Q: A methionine juts from a target loop, with several binder side chains gathered around it. The target is the toxin co-regulated pilus biosynthesis protein Q C-terminal domain-containing protein of Enterobacterales.

Its sequence: MIQGKTWTAPAGTTLREMLMKWAQDTRCESGASPHWTVIWPVAVTDYRLDAPLTFRGSFETMLGQMFDLYRTAQKPLYAEASRMQCVVSVTDTPAGR

The starting 63-residue minibinder: SPPGFRIVSPEEDPDIYREFLVRVFGANPNGIELVEAFAKNPDFTARFKKPFAEALAMIKAAQ

A model of the two together, with the target as the first chain:
């Protein structure tokens, strides 16, 4: 059983909107800022949800699940994050390359 | 196929981490201020501060 927070995005919201809210709700443990921050450039596509989307686990586990799902989307999404700055950077190119 | 999500770390790959800082903070209007604050953080050793200093120099050179 995966223990930790449940992350639920209601139908009708967007992925960017919900990720930004979840980051704002997550304390930055490094102390670099009070909360996590998401950088989602305007050129990188967003998605509106037509059904609820749910993940479980830590903030980082949720990120892994979300972007594992959306790397297969019509316009794929990827992300990289730094725990030191508590920043998530969303891109439309593969992470780590 | 490439993973959807990755943590970037100065411990594992300082060059990738420096490039992450340049990409993320170079496009941010407050990016120079933010990277400067991180570079001055007394909780980080000099090894961790080097990618901040290099990223800062690259961001300033591009502006």
């Amino acid at each position: 059983m995966i223990q930790g927070k449940t992350w639920t995005a209601p139908a009708g919201t967007t992925l960017r909107e919900m990720l930004m809210k979840w980051a704002q709700d997550t304390r930055c443990e490094s102390g670099a800022s009070p909360h996590w921050t998401v950088i989602w450039p305007v050129a990188v596509t967003d998605y509106r949800l037509d059904a609820p989307l749910t993940f479980r686990g830590s903030f980082e586990t949720m990120l892994g699940q979300m972007f594992d799902l959306y790397r297969t989307a019509q316009k794929p999404l990827y992300a990289e994050a730094s725990r030191m700055q508590c920043v998530v950077s969303v891109t439309d190119t593969p992470a780590g390359r | 196929s490439p993973p959807g999500f990755r943590i970037v770390s100065p411990e594992e790959d300082p060059d990738i981490y420096r490039e992450f800082l340049v990409r993320v903070f170079g496009a941010n209007p407050n990016g120079i201020e933010l990277v400067e604050a991180f570079a001055k953080n007394p909780d980080f050793t000099a090894r961790f501060k080097k990618p901040f200093a290099e990223a800062l120099a690259m961001i300033k050179a591009a502006q």

How do they meet?

A: The binder's strand pairs with the backbone of target Ala79 and Ala81, while its helices cover the loop holding target Met84 and Gln85. Every structure and outcome here is a computed prediction, with no measurement behind it. Each round is compared with the parent sequence, the best design so far.

Q: What do the binder mutations Ile7Asn and Tyr17Leu do together?

A: Computed binding goes down. Ile7 lies against target Glu60, Ala81 and Arg83, and Tyr17 hydrogen-bonds to target Ser82 and Gln85. The variant cannot be placed reliably, and neither mutation can be blamed alone.

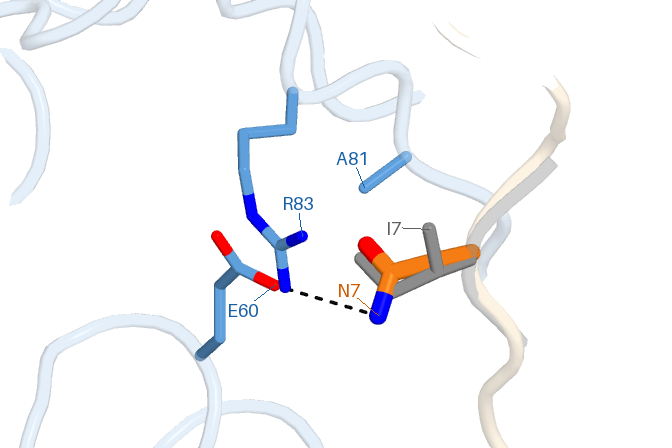
Ile7Asn near target Glu60, Ala81 and Arg83, with the old side chain gray, the new one orange and target residues blue. Dashes in these pictures mark polar contacts in a single prediction; some don't hold up in repeat predictions, and the text doesn't count them.

Q: And Ile7Trp, on the strand?

A: The modelled interface holds level. Tryptophan keeps isoleucine's partners and also reaches target Trp36, suggesting room for bulk but little reward for it. Ile7 stays.

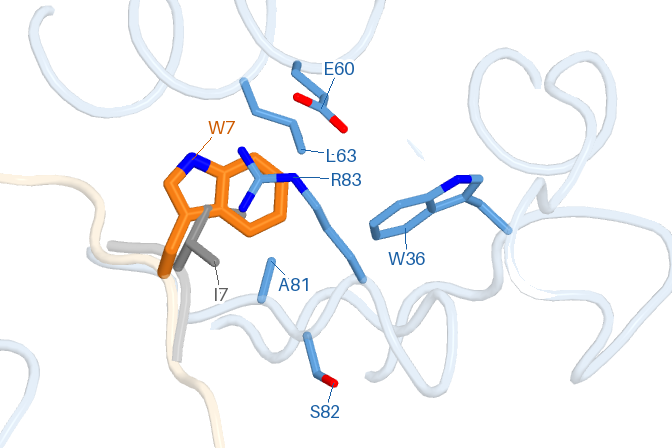
Ile7Trp beside target Trp36, Glu60, Ala81 and Arg83.

Q: What about Phe20Gln, in the first helix?

A: The modelled interface deteriorates. Phenylalanine spreads over target Glu80, Ala81, Ser82 and Ser89. A flexible amide probably covers that patch poorly, though the variant's placement is uncertain.

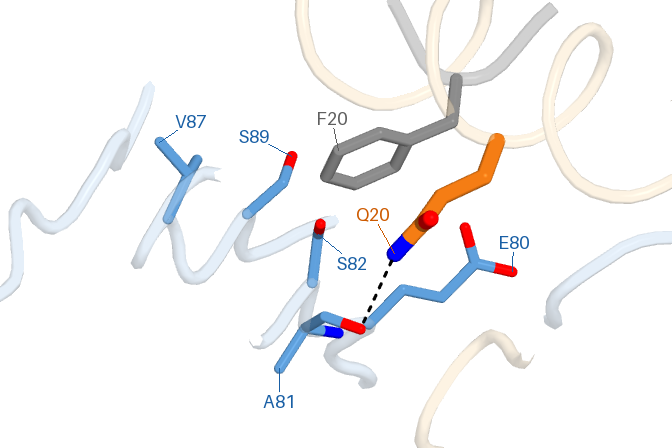
Phe20Gln with target Glu80, Ala81, Ser82 and Ser89.

Q: How does Pro2Gln fare, near the binder's N-terminus?

A: Computed binding is about the same. Either residue rests on target Pro94, so the proline ring seems dispensable. Binder Ser1 loses its hydrogen bond to target Arg71 without evident cost.

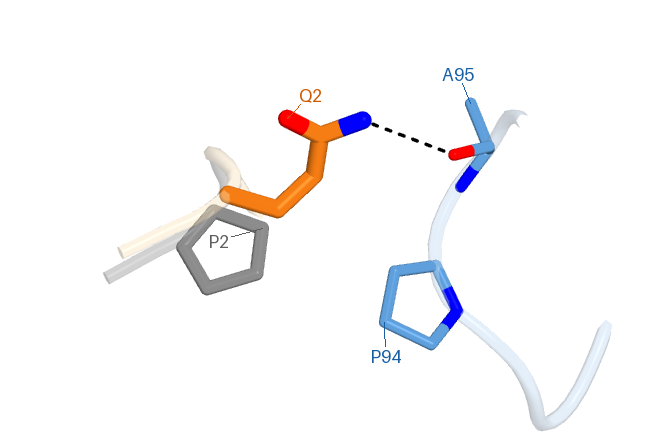
Pro2Gln next to target Pro94 and Ala95.

Q: Back in the first helix, what of Val24Leu?

A: Computed binding goes down. Valine touches target Ile39. The longer leucine may fit awkwardly there, but no dependable pose is available to show it.

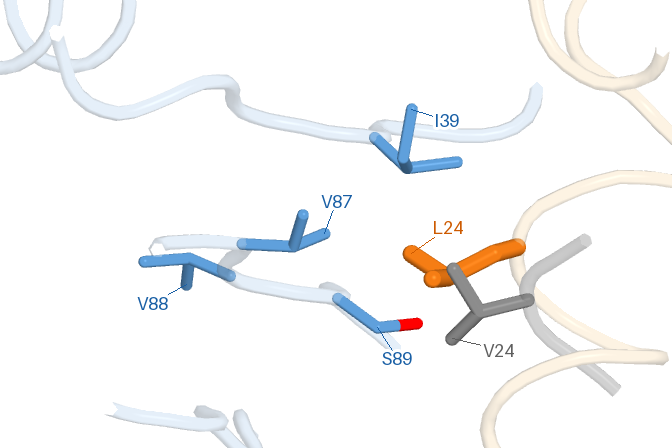
Val24Leu near target Ile39, Val87 and Ser89.

Q: What happens with Tyr17Ile?

A: There is little change in computed binding. Isoleucine's side chain cannot make tyrosine's hydrogen bonds to target Ser82 and Gln85, and the uncertain pose leaves this tolerance unexplained. Tyr17 stays.

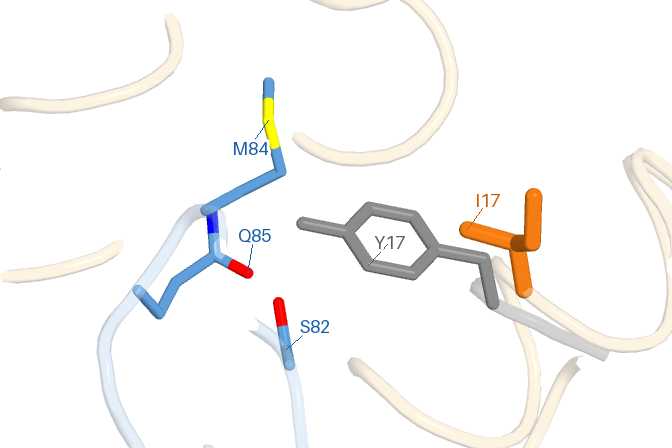
Tyr17Ile laid onto the earlier design's pose, with target Ser82, Met84 and Gln85.

Q: And Phe20Ile?

A: The modelled interface deteriorates, and the binder has no trustworthy placement. Since glutamine also falls short, the patch around target Glu80 and Ser89 may need a broad ring, beyond hydrophobicity alone.

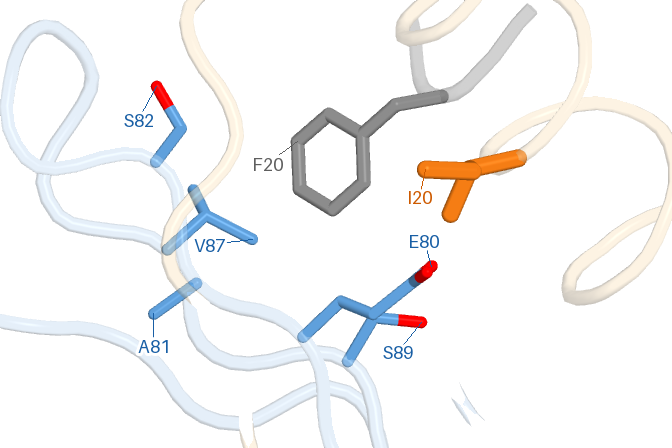
Phe20Ile with target Glu80, Ala81, Ser82 and Ser89.

Q: What does Phe25Tyr do, further along that helix?

A: Computed binding goes up sharply, and Tyr25 enters the parent sequence. The ring stays against target Gln85 but leaves target Val87, while binder Arg6 shifts its packing from target Gly96 to Glu80. A hydroxyl may suit the polar glutamine nearby, though these contacts hardly explain so large a gain.

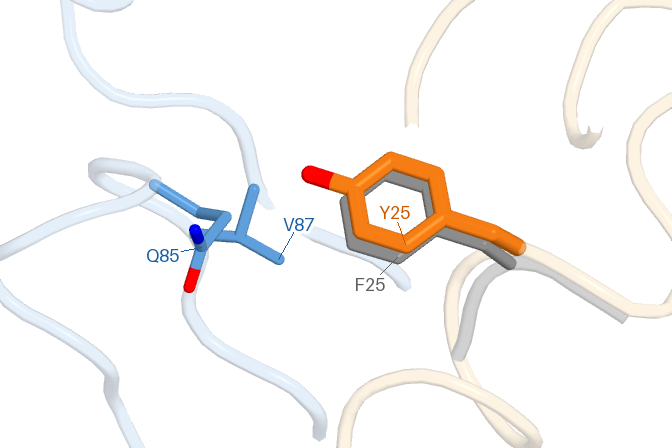
Phe25Tyr beside target Gln85 and Val87.

Q: What about Phe44Trp, in a loop, with Phe48Gln, in the third helix?

A: The modelled interface improves, and both are carried forward. In the parent sequence, Phe44 only grazes target Ser30, Ala32 and Met84, and Phe48 has no consistent partner. Both replacements press against target Met84. They plausibly enclose its flexible side chain better, but their contributions cannot be separated.

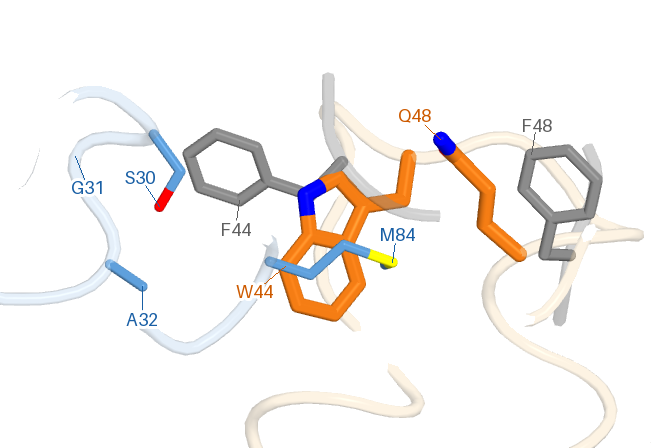
Phe44Trp and Phe48Gln with target Ser30, Ala32 and Met84.

Q: How does Gly4Ala fare, just before the strand?

A: Computed binding holds steady, so glycine remains. The backbone hydrogen bond to target Ala79 persists, and the added methyl meets target Phe67 and Arg71 to no clear advantage.

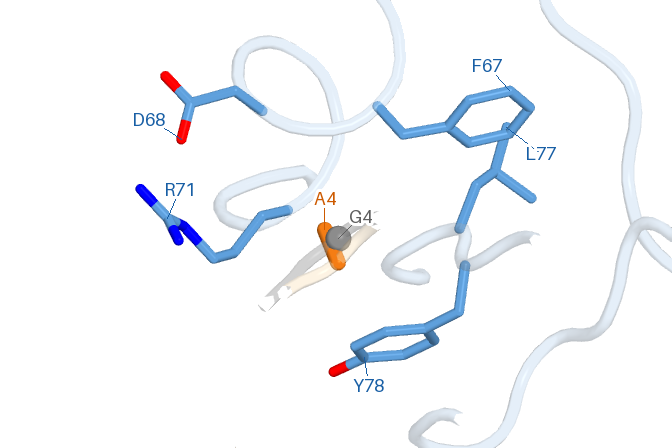
Gly4Ala near target Phe67 and Arg71.

Q: And Ile7Phe with Phe38Arg, the latter in the second helix?

A: Together they send computed binding down. Phe7 keeps isoleucine's partners, while position 38 trades packing against target Gln85 for a hydrogen bond to it. Binder Gln48 and Phe52 both lose touch with target Met84. Thinner coverage of that loop may be the cost, though neither mutation is isolated.

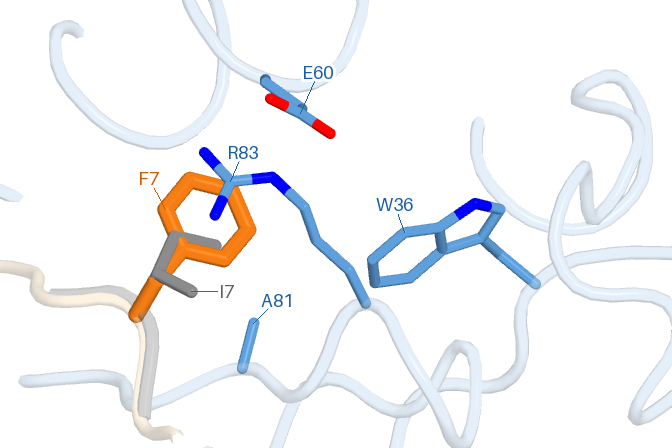
Ile7Phe beside target Trp36, Glu60, Ala81 and Arg83.

Q: What comes of Val24Ile?

A: The modelled interface is essentially as good as before. Valine now only brushes target Ile39 and Ser89, and isoleucine settles against the former. Unlike leucine, it shares valine's branching near the backbone, which may explain the tolerance. Val24 stays.

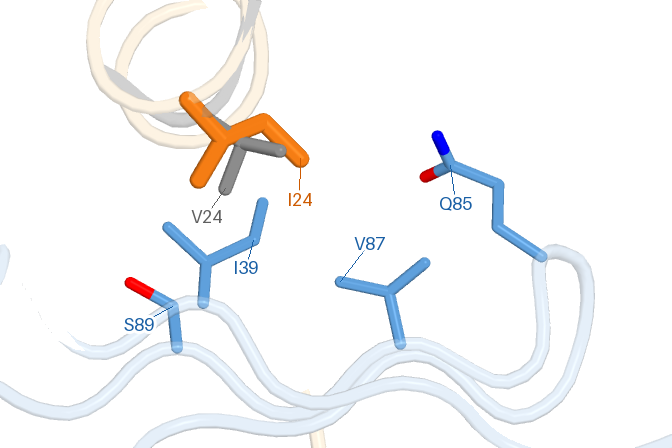
Val24Ile near target Ile39, Val87 and Ser89.

Q: What about Phe52Ile, in the third helix?

A: The modelled interface improves greatly, and Ile52 joins the parent sequence. Phenylalanine leans on target Met84 and Gln85, which isoleucine scarcely reaches. Binder Leu21 and Tyr25 gain packing against target Gln85, and binder Trp44 against target Ala32, although hydrogen bonds from binder Tyr17 to target Ser82 and binder Tyr25 to target Gln85 disappear. The smaller side chain perhaps lets its neighbours settle around the loop.

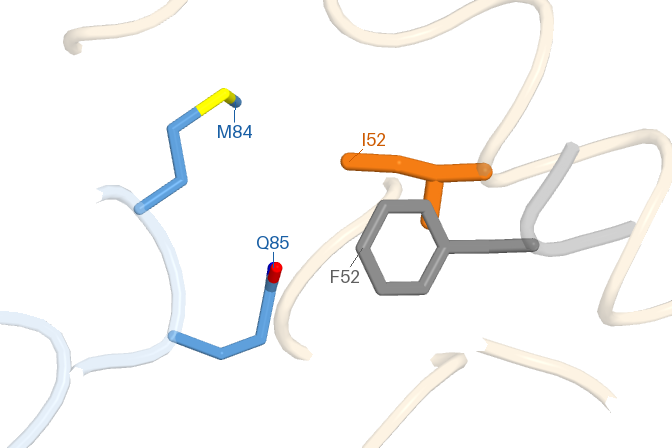
Phe52Ile with target Met84 and Gln85.

Q: How does a round combining Arg6Lys, on the strand, and Tyr25Gly turn out?

A: Computed binding goes down steeply. Lysine keeps the backbone pairing but lacks arginine's salt bridge to target Glu80 and its packing there and on target Ala95. Glycine gives up the contact with target Gln85 and may loosen the helix. Either mutation, or both, could be responsible.

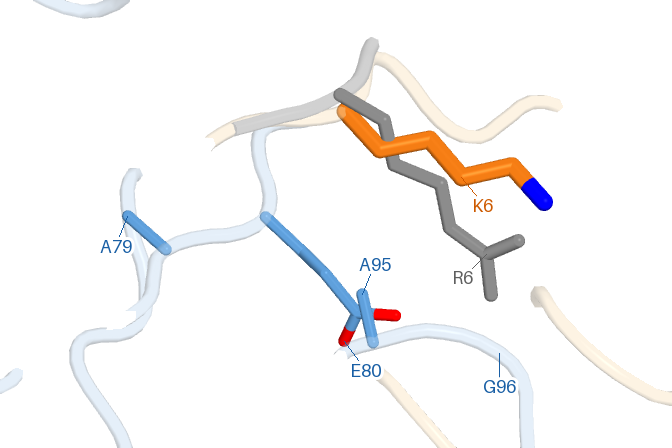
Arg6Lys near target Ala79, Glu80 and Ala95.

Q: And Phe5Tyr, also on the strand, with Phe38His?

A: The modelled interface deteriorates. Tyr5 occupies the same patch of target Leu63, Gly64, Ala79 and Ala81, while His38 stays against target Gln85 and adds a hydrogen bond. Both rings become more polar, so burying them may cost more, but the blame cannot be divided.

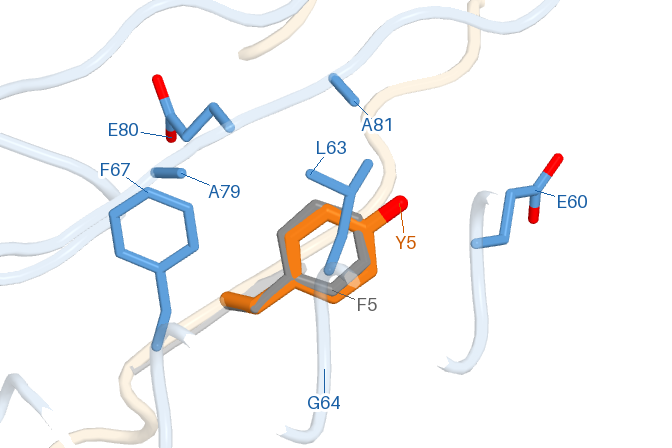
Tyr replacing Phe in Phe5Tyr, among target Leu63, Gly64, Ala79 and Ala81.

Q: What does Phe20Ile do in the present parent sequence?

A: Computed binding goes down a long way. Isoleucine retains target Glu80 and Ser89 but loses target Ala81, Ser82 and Val87. Binder Arg6 also loses its salt bridge, suggesting that the ring both covers the target's strand and supports neighbouring contacts.

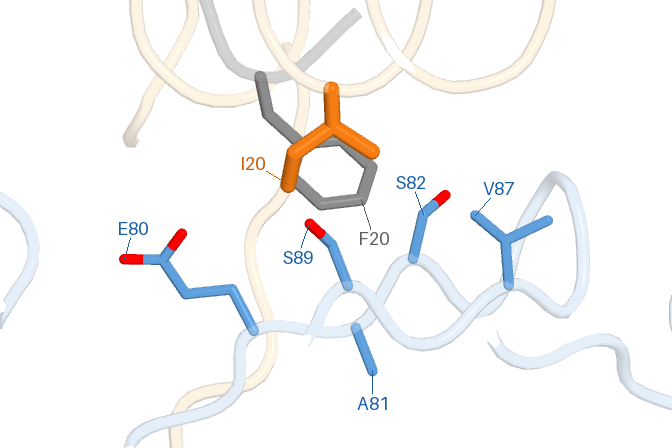
Phe20Ile with target Glu80, Ala81, Ser82, Val87 and Ser89.

Q: What about Tyr17Met?

A: With methionine, the modelled interface deteriorates. The hydrogen bond to target Gln85 gives way to simple packing, and binder Arg6, Ile7 and Val8 lose some contact with the target's strand. Methionine is probably a poor substitute for a polar tip.

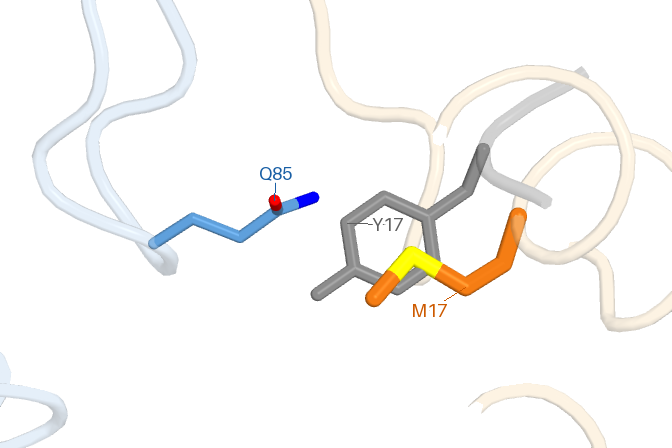
Tyr17Met near target Gln85, with the old binder laid onto the new pose.

Q: And Tyr17Phe?

A: The modelled interface deteriorates badly. Without its hydroxyl, the ring loses the hydrogen bond to target Gln85 and lies against target Met84. That suggests the bond matters in this parent sequence, although isoleucine's neutral result in the starting design warns against a general rule.

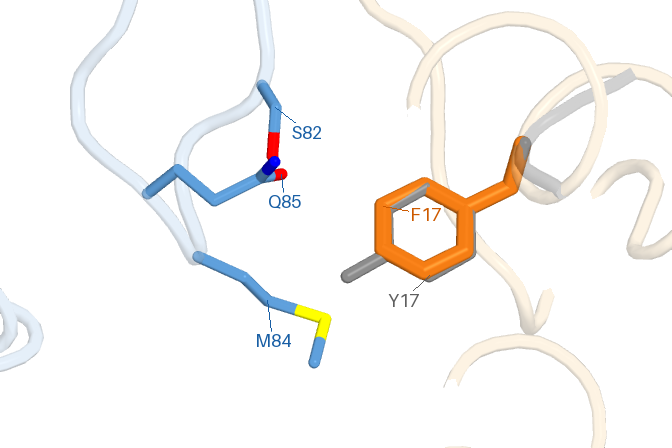
Tyr17Phe beside target Ser82, Met84 and Gln85.

Q: Where does that leave the design?

A: The best overall carries Phe25Tyr, Phe44Trp, Phe48Gln and Phe52Ile. Its computed binding is far above the start's, and its interface is confidently predicted.

Its sequence: SPPGFRIVSPEEDPDIYREFLVRVYGANPNGIELVEAFAKNPDWTARQKKPIAEALAMIKAAQ

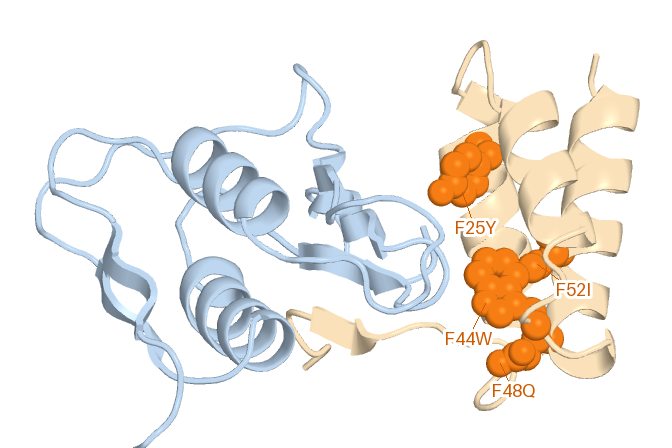
The final complex, with the target pale blue, the binder pale orange and side chains that differ from the start as orange spheres.

Q: So what does this target want from a binder?

A: The predictions favor a strand paired with target Ala79 and Ala81, carrying a nonpolar ring at binder position 5, arginine at 6 for target Glu80, and a hydrophobic side chain at 7. In the binder's first helix, they favor Phe20 across the target's strand, with Tyr25 and, in the later designs, Tyr17 facing target Gln85. Binder Phe38 covers that glutamine too, Trp44 and Gln48 together flank target Met84, and position 52 does better with isoleucine than phenylalanine.

They argue against losing the ring at binder position 20, placing leucine at 24, removing the final design's Tyr17 hydroxyl, or making 5 and 38 more polar together. Extra contacts at 4, 7 or 24 alone bring no clear predicted gain.